Interface mutations in an antibody Fv against a predicted acetyltransferase from Clostridiaceae

Target sequence: MLRLLKPDETMMEEILRYNDAWKERGLNLVPHAAKLGSLSFGDWLKNTRDLETVAEEPFVTQEVWFLFSGDTIVGACTLRHSLNAYLLAVGGQIGYGVHPEERKNGYATYMLEKTLRYAKLKGLKKILVTCTVGNTASEKTIEKCGGIFENIMEDGENRVARYWFHLQ

Starting Fv: VH: QITLKESGPTLVKPTQTLTLTCTFSGFPFNAPFIIMSWIRQPPGKALEWLASILAQGSEHNNPSLKSRLTVTKDTSKNQVVLTMTNMDPVDTATYYCARLNLDGLDDGGFHVWGQGTLVTVSS VL: DIQMTQSPSSLSTSVGDRVTITCRASQGISNYLAWYQQKPGKAPKLLIYAASKLNSGVASRFSGSGSGTDFTFTISSLQPEDVATYFCQQEYDFPFTFGQGTKLEIK

The site comprised a helical face of the target (Y110, K114, R117, Y118 and K120 to K122), its N-terminal residues and nearby strand residues, including W65. Binder residues are labelled VH or VL and numbered sequentially along each chain. All structures and binding outcomes were computed predictions, and none was measured experimentally. Each variant was built on and compared with the reference, the best design up to that point.

(1) The sequence containing VH F33W + VH D103P + VL Y32R was predicted to bind more loosely and was set aside. In the reference, VH F33 lay against target L4, W65, K114 and Y118, VH D103 hydrogen-bonded to Y110 and the L4 backbone, and VL Y32 rested on R117. The variant could not be placed reliably, and no single mutation could be blamed.

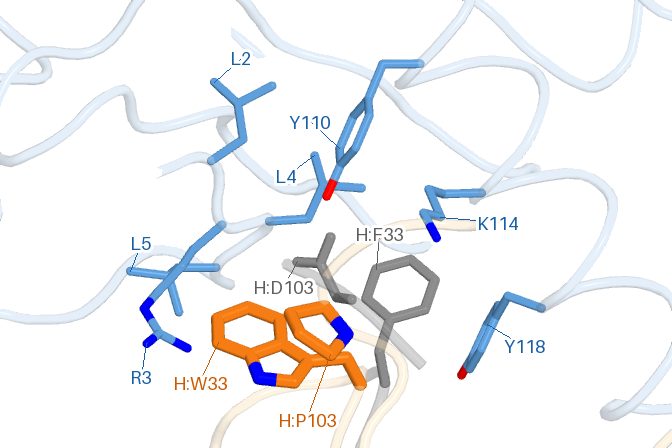
VH F33W + VH D103P overlaid on the reference pose near target L4, Y110 and Y118, with old side chains gray, new ones orange and target residues blue. These views use one predicted model apiece and draw its polar contacts as dashes; the text counts only contacts that most of the models share.

(2) Adding VH G104L was expected to make binding much weaker, and the glycine was retained. Its backbone, in CDR-H3, had hydrogen-bonded to target Y110. The variant's pose was uncertain, but a side chain here may have crowded the target or disfavored a backbone shape open to glycine.

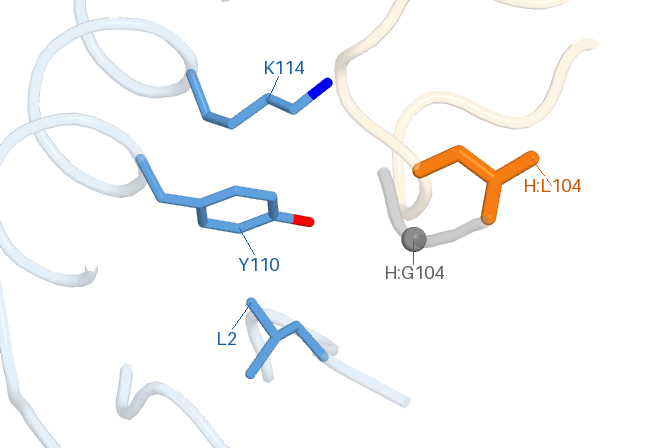
VH G104L overlaid on the reference pose, with target L2, Y110 and K114.

(3) In this model, VL Y92T appeared to leave binding no better or worse, so the reference stood. Tyrosine packing against target K120 gave way to a threonine hydrogen bond, while neighboring VL D93 lost its salt bridge to that lysine. These CDR-L3 changes may have offset one another.

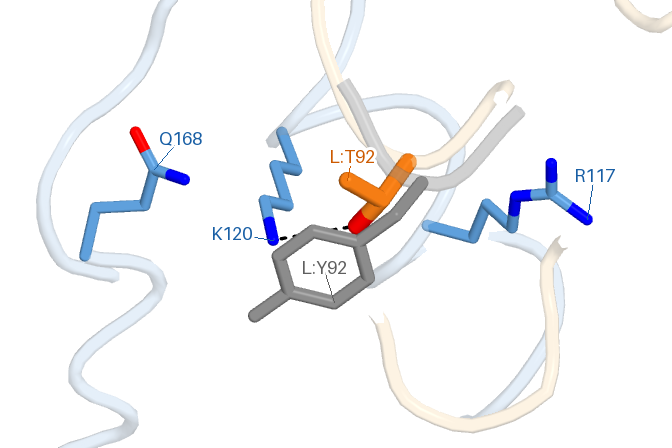
VL Y92T with target R117, K120 and Q168.

(4) For VH G104W, the prediction amounted to a setback, and the mutation was dropped. No dependable pose showed whether the backbone hydrogen bond to target Y110 survived. Tryptophan cost less than the smaller leucine, so bulk alone did not explain the preference for glycine.

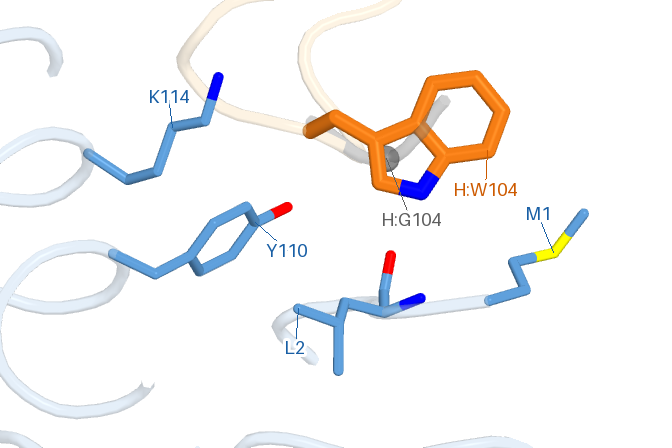
VH G104W overlaid on the reference pose, with target M1, L2, Y110 and K114.

(5) With VH D103F in place, the modelled Fv bound more loosely, and the aspartate was kept. It had packed against target R3 and L4 and hydrogen-bonded to Y110 and the L4 backbone. A phenyl ring cannot make those bonds, which plausibly explained the loss, although the new contacts were unresolved.

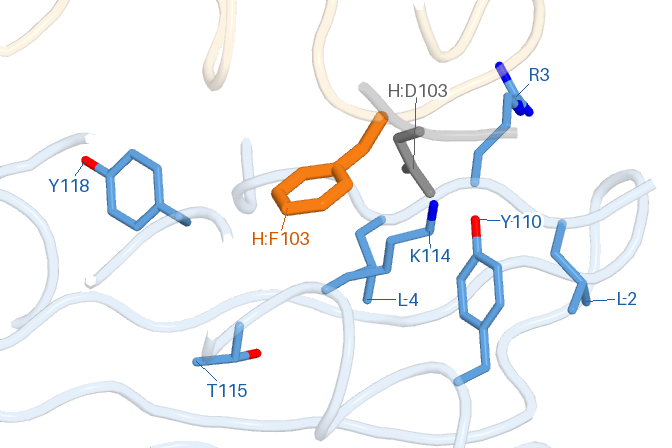
VH D103F with target R3, L4, Y110 and K114.

(6) The sequence containing VL D93I was predicted to bind more tightly and became the reference. The aspartate had formed a salt bridge with target K120, whereas isoleucine lay against Q168. Elsewhere, VH Q56 traded its hydrogen bond to target Y118 for bonds to K122 and the E52 backbone, and packed against E63. The salt bridge thus seemed dispensable, and part of the gain may have arisen away from the mutation.

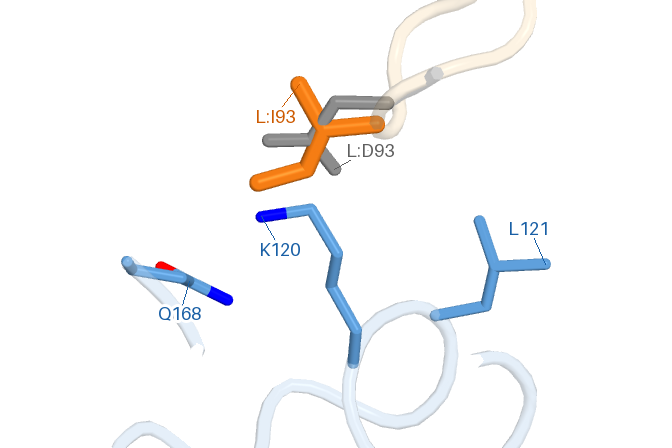
VL D93I with target K120, L121 and Q168.

(7) Adding VH Q56D was expected to tighten binding, and it was carried forward. In CDR-H2, the glutamine's hydrogen bonds to target K122 and the E52 backbone were replaced by a salt bridge to K122. That pairing apparently outweighed the like charge of nearby target E63. VH A55 also gained packing against target Y118 and a backbone hydrogen bond to K6, while VH S58 lost its bond to K122.

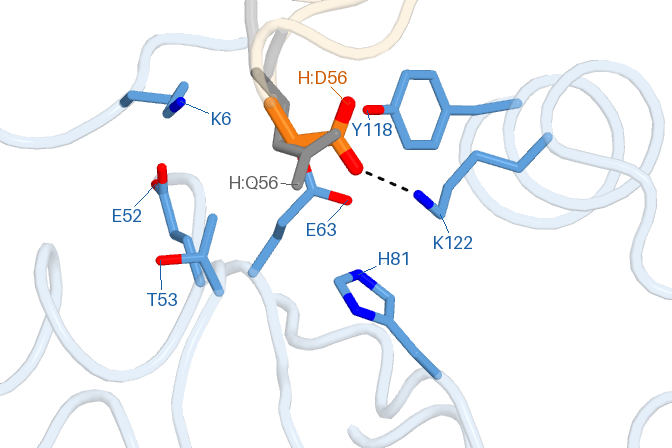
VH Q56D with target E52, E63, Y118 and K122.

(8) In this model, VH D56H appeared to leave the Fv far worse at binding, and it was rejected. A mostly neutral histidine would not preserve the salt bridge to target K122. Because neutral glutamine had been tolerated, the ring may also have fitted poorly, but no reliable pose was available to confirm this.

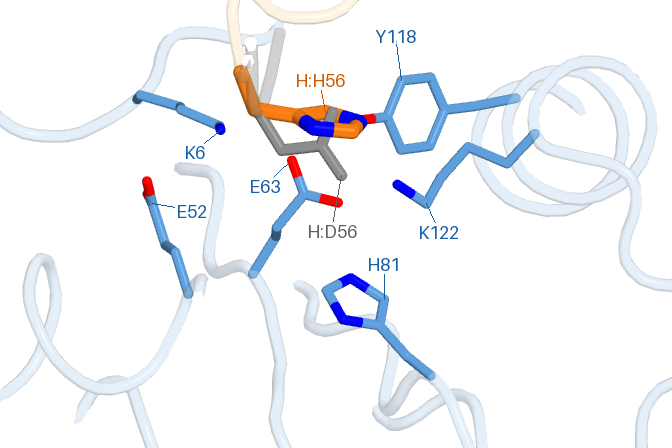
VH D56H with target E63, Y118 and K122.

(9) For VH P32Y + VH D56R + VH G104L, the computed result was a large setback, leaving the reference unchanged. VH P32 had contacted target L5, K6 and W65, VH D56 had paired with K122, and the VH G104 backbone had bonded to Y110 and K114. The variant's placement was uncertain. VH G104L had been harmful alone, and arginine might have repelled target K122, but the contributions were not separated.

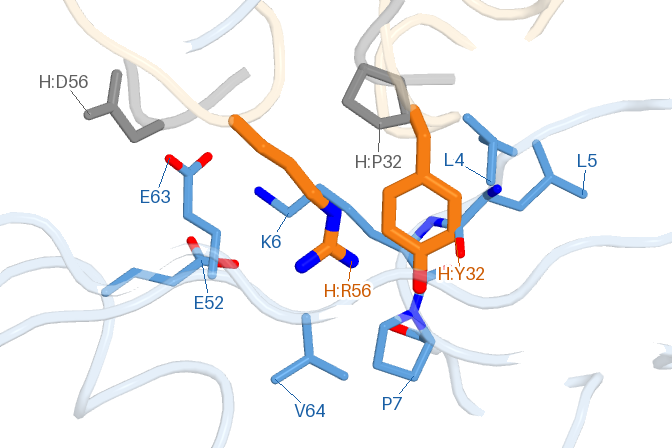
VH P32Y + VH D56R overlaid on the reference pose, with target L5, K6, E52 and E63.

(10) With VH L54F + VL Y32L in place, the modelled Fv bound more tightly, and both mutations were retained. VH L54 had contacted only target K122, whereas phenylalanine also reached Y118 and L121. VL L32 merely grazed target R117, where tyrosine had packed. VH S58 regained its bond to target K122, while VH N30 lost bonds to K6 and D8. Broader aromatic packing was a plausible cause of the gain, though neither mutation was tested alone.

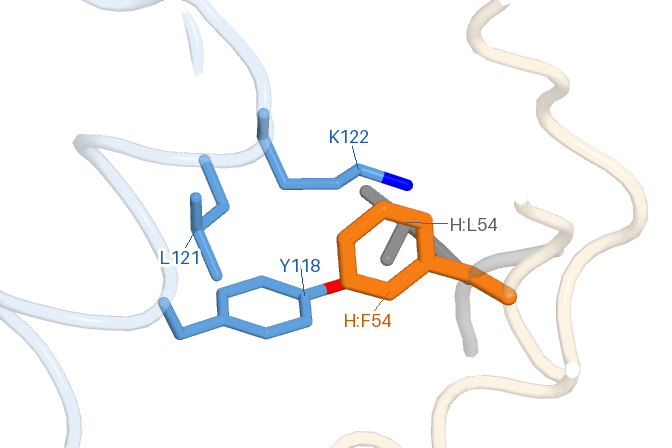
VH L54F with target Y118, L121 and K122.

(11) The sequence containing VH A31D was predicted to bind more tightly and replaced the reference. In CDR-H1, alanine had brushed target L4 and L5, and aspartate only brushed L4, so local contacts did not explain the result. In CDR-H3, VH L102 and VH L105 gained packing against target Y118 and M1, respectively. VH P32 lost contact with target K6, and VH G104 lost its bond to K114.

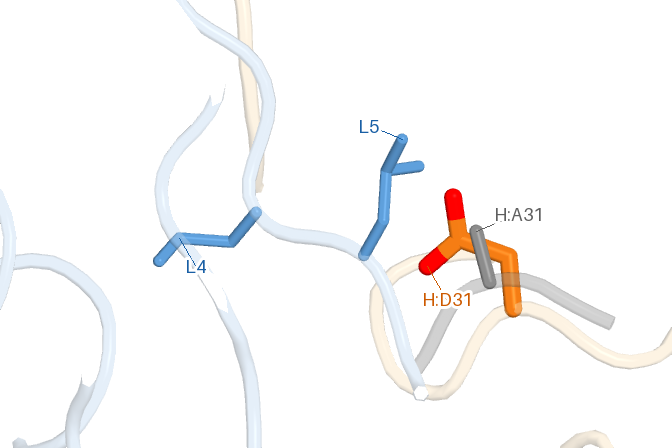
VH A31D with target L4 and L5.

(12) Adding VH H60K was expected to make no real difference to binding, and it was not kept. Both side chains lay against target K122, and lysine added a hydrogen bond to its backbone. Bringing two positive charges together may have cancelled any benefit.

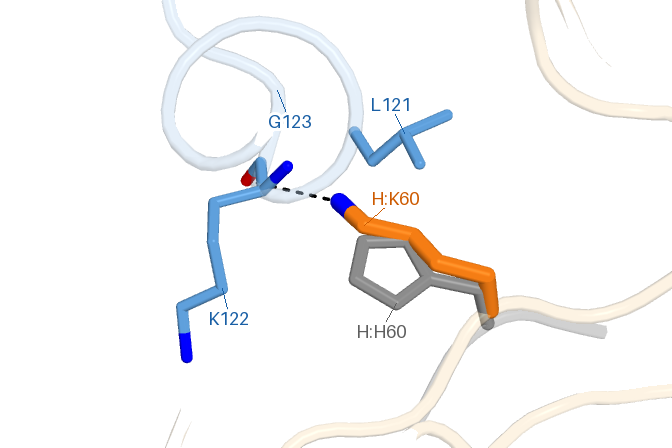
VH H60K with target L121, K122 and G123.

(13) In this model, VH L102I + VH L105D + VL L32Y appeared to leave the Fv better at binding, and all three entered the reference. VH I102 kept the leucine's packing against target R117, Y118 and L121 but lacked its backbone bond to K114. VH D105, like the leucine before it, contacted target M1. The restored VL Y32 rested on target R117, which gained hydrogen bonds to the backbones of VL E91 and VL Y92 while losing a salt bridge with VL E91. A better fit around this arginine may have helped, but no mutation was isolated.

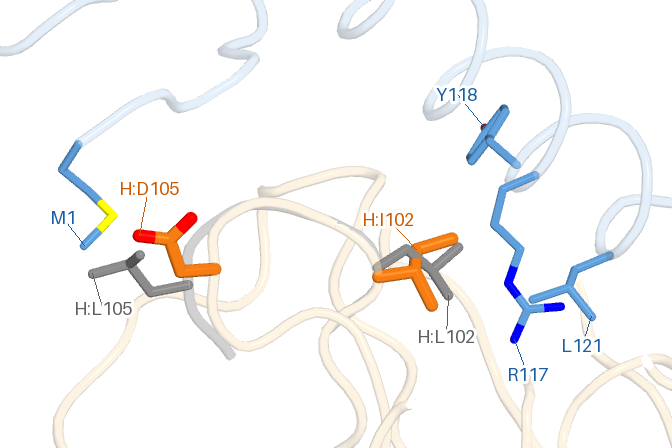
VH L102I + VH L105D with target M1, R117, Y118 and L121.

(14) For VH F54W + VH I102L, the prediction amounted to a neutral change, and the reference stood. Tryptophan covered target Y118, L121 and K122, as phenylalanine had. VH L102 touched target L121 but no longer R117 or Y118, while VH D103 gained packing against R3 and L4. Gains and losses may have balanced.

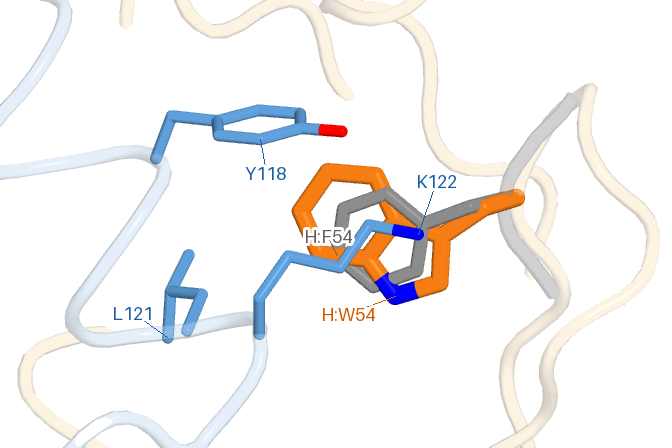
VH F54W with target Y118, L121 and K122.

The best design overall was variant 13, predicted to bind far better than the start. It carried VH A31D + VH L54F + VH Q56D + VH L102I + VH L105D + VL D93I.

Final Fv: VH: QITLKESGPTLVKPTQTLTLTCTFSGFPFNDPFIIMSWIRQPPGKALEWLASIFADGSEHNNPSLKSRLTVTKDTSKNQVVLTMTNMDPVDTATYYCARLNIDGDDDGGFHVWGQGTLVTVSS VL: DIQMTQSPSSLSTSVGDRVTITCRASQGISNYLAWYQQKPGKAPKLLIYAASKLNSGVASRFSGSGSGTDFTFTISSLQPEDVATYFCQQEYIFPFTFGQGTKLEIK

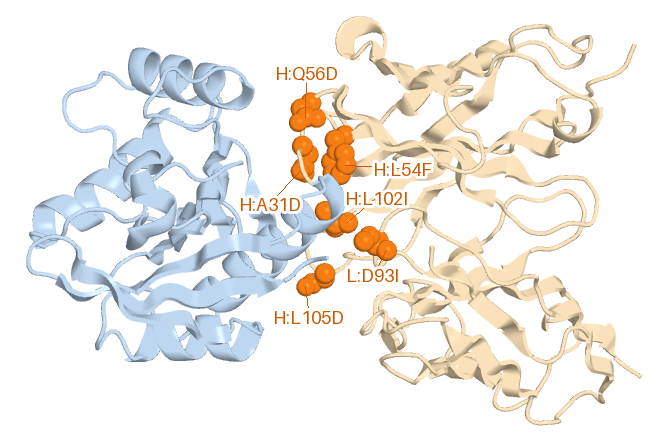
The final complex, with the target pale blue, the binder pale orange and side chains that differ from the start as orange spheres.

The predictions favored nonpolar coverage of target W65, Y118 and L121, shared among VH P32, aromatic VH F33 and VH F54, aliphatic VH I102, and VL F94 and VL F96. Beside this patch, the favored design set aromatic VL Y32 against target R117 and hydrophobic VL I93 against K120.

Acidic side chains supplied the polar anchors. In the final model, VH D56, VH D31 and VH D107 paired with target K122, R3 and K114, respectively. VH D103 hydrogen-bonded to the target L4 backbone and, along with the VH G104 backbone, to Y110.

The predictions disfavored large side chains at VH 104, phenylalanine at VH 103 and histidine at VH 56, while VL Y92T and VH H60K offered no advantage. Not every target lysine called for an acid: aspartate was favored beside K122, but isoleucine was preferred to it beside K120.